# Redesigning an antibody against a carrier domain

The target is a carrier domain-containing protein from Pseudomonadota.

Target sequence: MQLNFENLRPQIAKALDIDPADLEPTTILSGNEKWDSFAVLSVVALVTEHTGKQLTLPDVAKLGAVSDLVGLVQKLKGN

Starting Fv, with heavy and light chains each numbered sequentially: VH: EVQLVQSGAEVKKPGSSVKVSCKASGYTFTSHIMHWVRQAPGQGLEWIGYIRPRNGETKYAQKFQGRVTLTSDKSTSTAYMELSSLRSEDTAVYYCARLNVKTLGLDVWGQGTTVTVSS VL: DIQMTQSPSSLSASVGDRVTITCRASEHGNYYLSWYQQKPGKVPKLLIYNTDSLEEGVPSRFSGSGSGTDFTLTISSLQPEDVATYYCQHILNLEGTFGQGTRLEIK

Co-folded model of the target and the binder:
Amino acid sequence: MQLNFENLRPQIAKALDIDPADLEPTTILSGNEKWDSFAVLSVVALVTEHTGKQLTLPDVAKLGAVSDLVGLVQKLKGN
Amino acid sequence: EVQLVQSGAEVKKPGSSVKVSCKASGYTFTSHIMHWVRQAPGQGLEWIGYIRPRNGETKYAQKFQGRVTLTSDKSTSTAYMELSSLRSEDTAVYYCARLNVKTLGLDVWGQGTTVTVSS
Amino acid sequence: DIQMTQSPSSLSASVGDRVTITCRASEHGNYYLSWYQQKPGKVPKLLIYNTDSLEEGVPSRFSGSGSGTDFTLTISSLQPEDVATYYCQHILNLEGTFGQGTRLEIK
């Protein structure tokens, strides 16, 4: 399974508590009203699941949009 | 100013229930998970569970499964903890505390609600 | 369930001493670990978050360190006002378990 937006969409949408069909690569993370401490912990867990690496809180603070998260997962996986 | 203000002390008989409220002010209520923690006299801190105010999602420590219910009301920025089938061992101070989205630490605590269960 | 075990359970030290309190997790994991101070009759107060980050307003004599399963709270020079019970707490999968506490007293 490739680590791309479509394959990560269900997990990211669940973290934000939105319908997966409403998720876009441009959907805002930091600054979004749905970016609560639950979403942050869910995203950290998602990154560790796919990469084996734990995000630092500074790394989390830099996540502006969903595309940033997808790119970070791909980068940390070692591609 | 961020504050969590809890309801007053309760004296209860074994077998009854208690519902503690925790009113949040000074921050966006739905941005932070609310945790509940208790402390029996002379004892340490014991995690009860959390609620996600955005959608009501909860998780409870195994010890409290079946006896605790966490709820919240977004319109009043208030979280609630109800504990049923009370026993003398439930005598404790009950705290609400928010999990800060930026630090992932419990940075603001309510003043505590003393619940005394006696026959 | 992940257990957090603190050492020592209690400790008596002199003003000016370097104090070290440890916290061990029962399983490997990726923890966000925090430390709390609770003075007698007071509510708990966050000291350290994310293992080694100092909360605003906390004196610089407090520091945290650790990784994996082993974490440490250090007070570089003990002061009289540091008499308290100290707790570690992990956050993992949204669960938040506390260590049993370490009671710190002045000799």

All structures and binding outcomes here are computed predictions, not measurements.

## Step 1: heavy H32S, light Y31S

Heavy H32 grazes target D36 and S37, while light Y31 hydrogen-bonds through its backbone to target Q54. What does serine do at each?

Prediction: The score is about level, so the start remains the working design. Light S31 adds a hydrogen bond to target Q54, perhaps offset by light N30 losing its packing there.

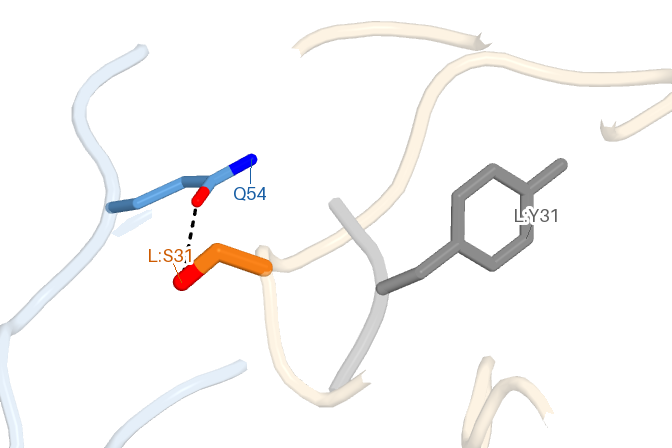
Light Y31S beside target Q54, with the old side chain gray, the new orange and the target blue. In every panel, a dashed line is a polar contact in that particular model; the text counts only contacts that most of the models share.

## Step 2: heavy R52K, light N50L

Heavy R52, in CDR-H2, forms a salt bridge with target D36, hydrogen-bonds to the A15 backbone and rests against F38. Light N50 touches target L57. Can lysine and leucine stand in?

Prediction: The modelled interface deteriorates sharply, and no reliable placement emerges. Keeping the positive charge is not enough, though either replacement could be responsible.

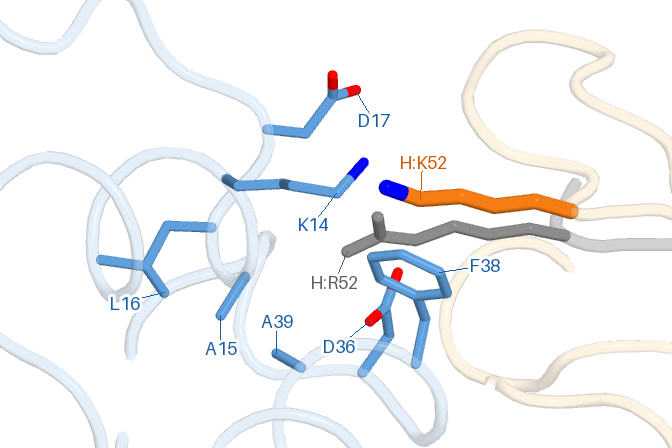
Heavy R52K near target A15, D36 and F38.

## Step 3: heavy I33T, heavy L104D

Heavy I33 lies against target S37 and F38, and heavy L104 against target V40, L41 and L57. What if both become polar?

Prediction: The variant is far inferior by the score, its position uncertain. Burying aspartate among hydrophobic side chains is a likely cost, although threonine may contribute.

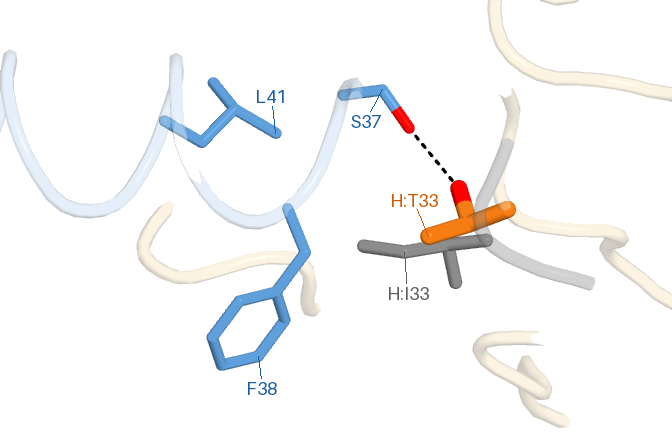
Heavy I33T near target S37, F38 and L41.

## Step 4: heavy R54K, heavy L99P

Heavy R54 contacts target K34 and the E33 backbone, while the heavy L99 backbone hydrogen-bonds to target S37. How do lysine and proline fare?

Prediction: A large deterioration follows, without a dependable complex. Proline lacks a backbone NH and may distort CDR-H3, but its effect is not isolated.

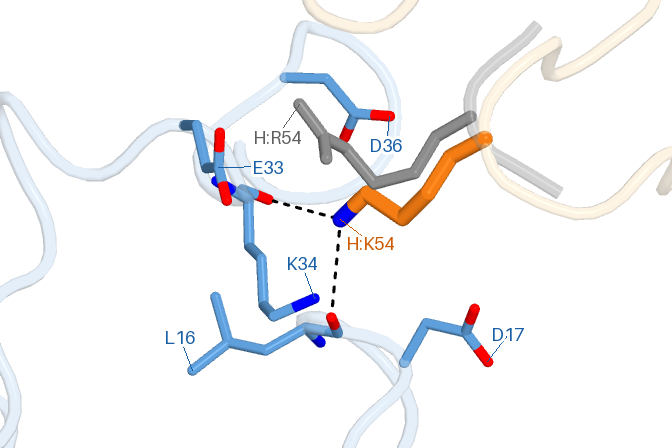
Heavy R54K near target D17, E33 and K34.

## Step 5: heavy N100D, heavy V101K

In CDR-H3, heavy N100 brushes target S37, and heavy V101 packs against target D36 and S37. What comes of opposite charges side by side?

Prediction: The modelled interface improves, and this becomes the working design. Heavy K101 keeps the packing and hydrogen-bonds to the target W35 backbone, while heavy D100 stays peripheral. Heavy R54 trades its bond to target E33 for a salt bridge with D17. Lysine's reach plausibly helps, though both replacements may matter.

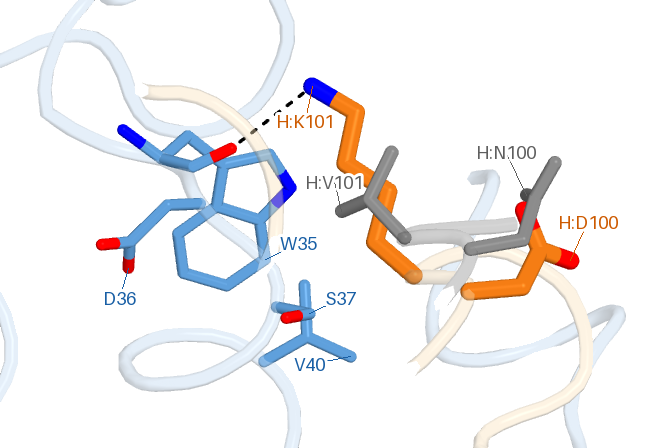
Heavy V101K and N100D near target W35, D36 and S37.

## Step 6: heavy H32S and I33L, light N30D and Y32G

Heavy H32 and I33 adjoin target S37. In CDR-L1, light N30 now touches target T48, and light Y32 meets target V44 and L57. What happens when all four change?

Prediction: Superior by the score, this variant becomes the working design. Heavy L33 retains the backbone bond to target S37 and packing against F38. Light D30 meets target A45 and bonds through its backbone to T48. Light Y31 now reaches target V44, possibly using room that glycine frees.

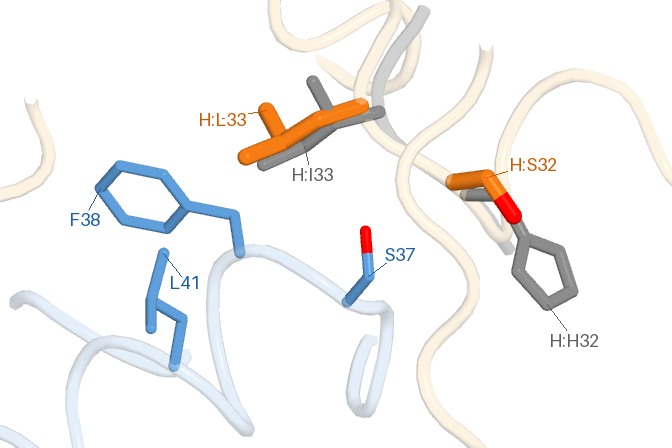
Heavy I33L and H32S near target S37 and F38.

## Step 7: light N50D, light G96L

Light N50 skims target L55, T56 and L57, and light G96 has no lasting target contact. Do replacements at such positions matter?

Prediction: The modelled interface improves, and both are carried forward. The contacts are unchanged and do not explain the gain.

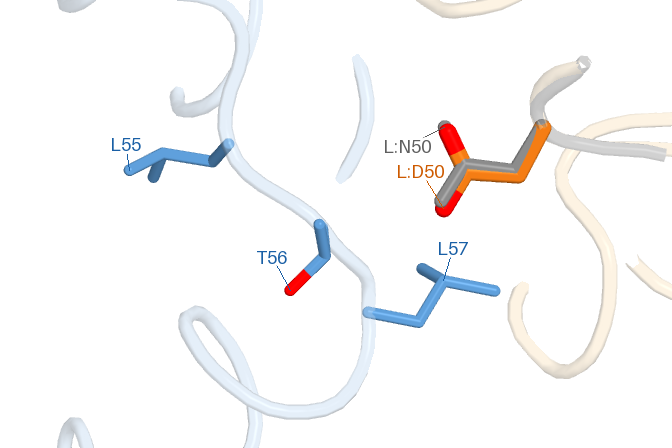
Light N50D near target L55, T56 and L57.

## Step 8: heavy L33K, L99N and K101L, light D50G

Heavy L33 and L99 make backbone bonds to target S37, heavy K101 bonds to target W35, and light D50 skims target L57. How does this combination compare?

Prediction: It is far inferior by the score. The bonds to target S37 survive, but leucine cannot supply the one to W35. That loss may hurt, as may a charge beside target F38.

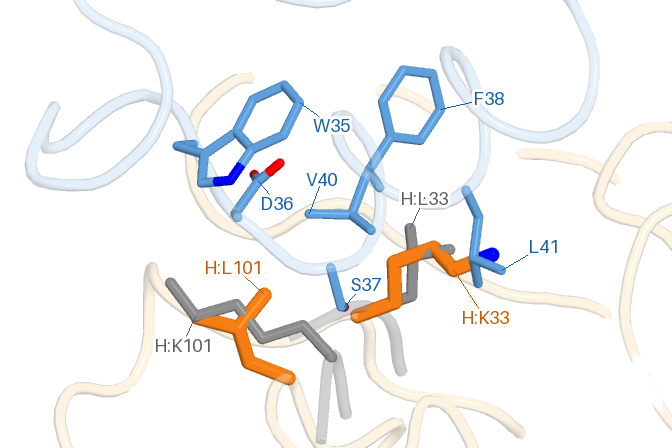
Heavy K101L and L33K near target W35, S37 and F38.

## Step 9: heavy L33Q and R52N, light G29N and L94F

Heavy L33, heavy R52 and light L94 surround target F38, while the light G29 backbone bonds to target Q54. What do three amides and a ring bring?

Prediction: The modelled interface deteriorates greatly. Light F94 adds contact with target S42, but heavy Q33 and Y50 no longer pack against target F38, and both new asparagines lose their predecessors' bonds. These losses probably outweigh the addition.

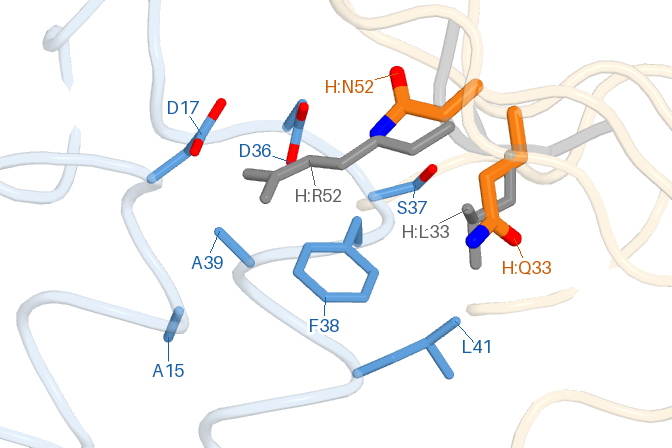
Heavy R52N and L33Q near target D36 and F38.

## Step 10: heavy R52E, light Y31W

Heavy R52 pairs with target D36, and light Y31 lies against target V44 and L57. What follows a charge reversal and a larger ring?

Prediction: The result is much inferior by the score, with no trustworthy placement. Glutamate may repel target D36, and tryptophan may crowd its neighbors.

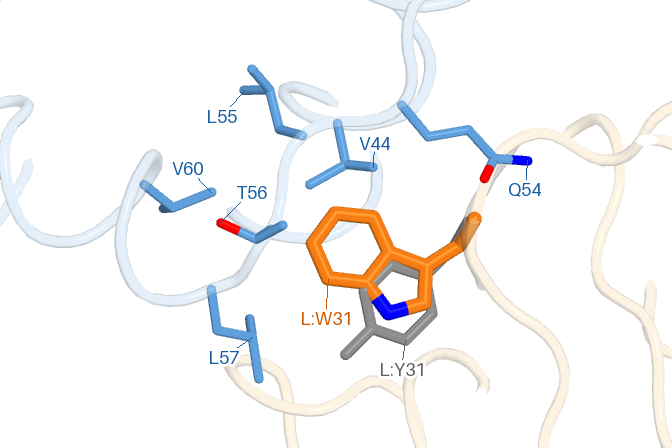
Light Y31W, laid onto the earlier design's pose, near target V44, Q54 and L57.

## Step 11: heavy R54E, light G32K

Heavy R54 sits against the similarly charged target K34, and light G32 grazes target Q54. Would glutamate and lysine suit these sites?

Prediction: The modelled interface deteriorates severely. The antibody sits differently, with heavy E54 lacking steady contact and light K32 brushing target S67 and Q74. Nearby target acids D17, E33 and D36 may disfavor glutamate.

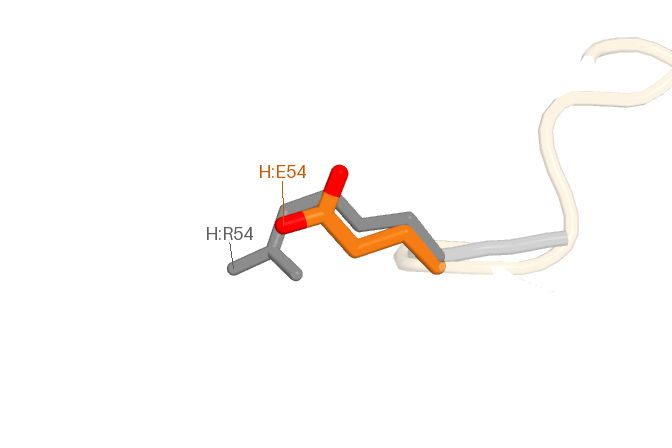
Heavy R54E, with the old binder laid onto the new pose and no target residue close enough to draw.

## Step 12: heavy L104R, light D30S

Heavy L104 covers target V40, L41 and L57, while light D30 meets target A45 and T48. Can arginine and serine take over?

Prediction: By the score this is far inferior, and the complex is uncertain. Alongside step 3, it suggests that this hydrophobic patch resists either charge, though neither replacement is tested alone.

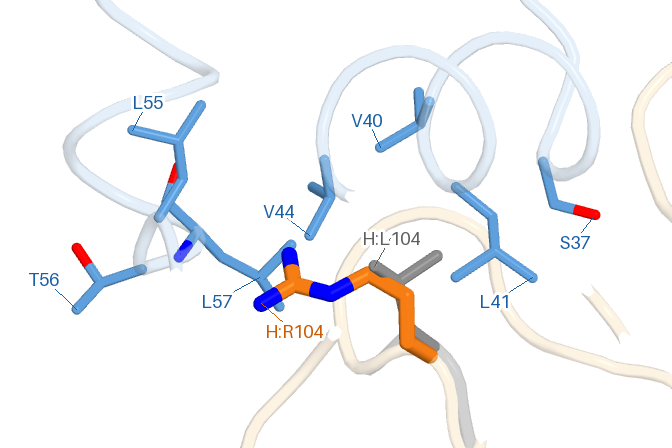
Heavy L104R, laid onto the earlier design's pose, near target V40, L41 and L57.

## Step 13: heavy R52N, heavy K101E

Heavy R52 bonds to target A15 and D36, and heavy K101 to target W35. What if both positive charges go?

Prediction: The modelled interface deteriorates steeply. Those bonds vanish, and heavy Y50 and E57 leave target F38, although heavy R54 picks up target D36. Glutamate against that aspartate probably adds repulsion.

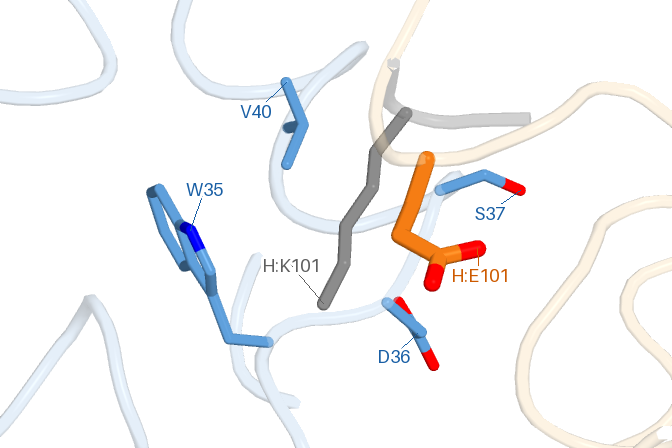
Heavy K101E near target W35, D36 and S37.

## Step 14: heavy S31T, heavy R52S

Heavy S31 bonds backbone to backbone with target S37, and heavy R52 engages target A15, D36 and F38. What do threonine and serine change?

Prediction: The score holds roughly steady, and the working design stays as it is. Heavy T31 keeps its bond, and heavy S52 still touches target F38. Heavy R54 reaches target D36 and the A15 and L16 backbones, perhaps compensating in space that serine leaves.

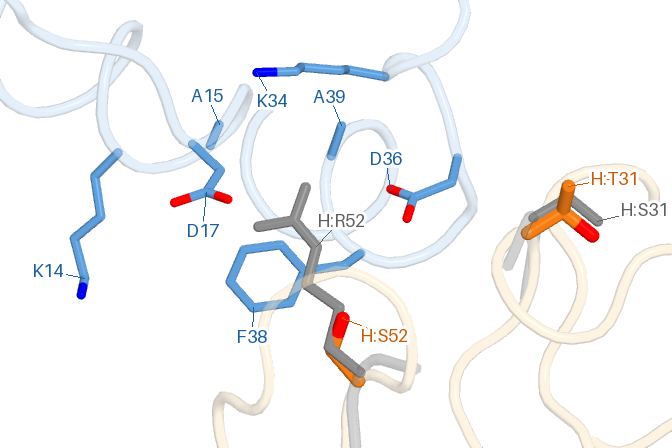
Heavy R52S and S31T near target A15, D36 and F38.

## Step 15: heavy R54K, light G32Y

Heavy R54 leans on target K34, and light G32 hardly reaches target Q54. How does lysine fare alongside the original tyrosine?

Prediction: The pair is far inferior by the score. Heavy K54 forms a salt bridge with target D17, and light Y32 contacts target V44, Q54, L55 and L57. Losing the links from heavy E57 to target K14 and light G29 to target Q54 may cost more.

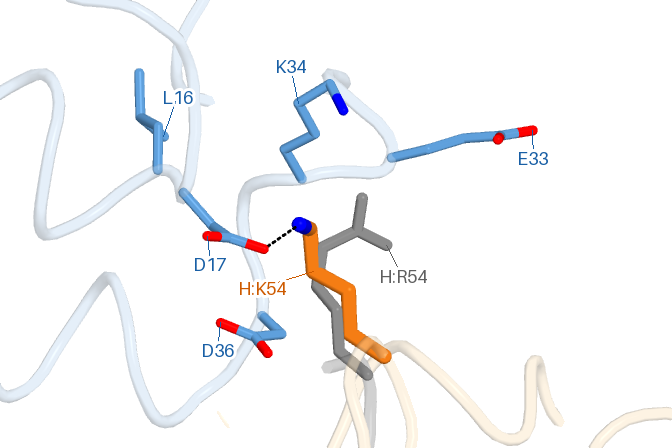
Heavy R54K near target D17, K34 and D36.

## What this target wants

The best design comes from step 7 and is far superior to the start by the score, with a confidently predicted interface. It carries heavy H32S, I33L, N100D and V101K, plus light N30D, Y32G, N50D and G96L.

Final sequence: VH: EVQLVQSGAEVKKPGSSVKVSCKASGYTFTSSLMHWVRQAPGQGLEWIGYIRPRNGETKYAQKFQGRVTLTSDKSTSTAYMELSSLRSEDTAVYYCARLDKKTLGLDVWGQGTTVTVSS VL: DIQMTQSPSSLSASVGDRVTITCRASEHGDYGLSWYQQKPGKVPKLLIYDTDSLEEGVPSRFSGSGSGTDFTLTISSLQPEDVATYYCQHILNLELTFGQGTRLEIK

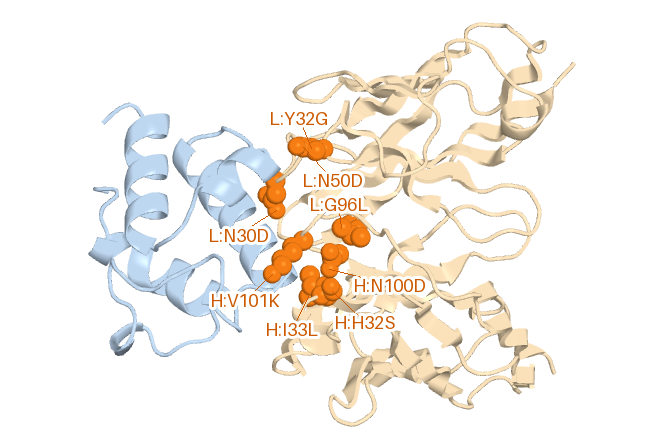
The final complex, with the target pale blue, the binder pale orange and changed side chains as orange spheres.

The predictions favor hydrophobic cover for the target's helical surface: heavy L33, heavy Y50 and light L94 around target F38, heavy L104 over target V40, L41 and L57, and light Y31 against target V44, with glycine at light 32. Backbone bonds from heavy 31, 33 and 99 hold target S37.

Near target W35 and D36, they favor long, positive side chains at heavy 52, 54 and 101, though serine is tolerated at heavy 52 alongside heavy S31T. They disfavor variants with acids at those three positions, charge at heavy 104, polar residues at heavy 33 or proline at heavy 99. Because every step combines replacements, each preference remains an inference.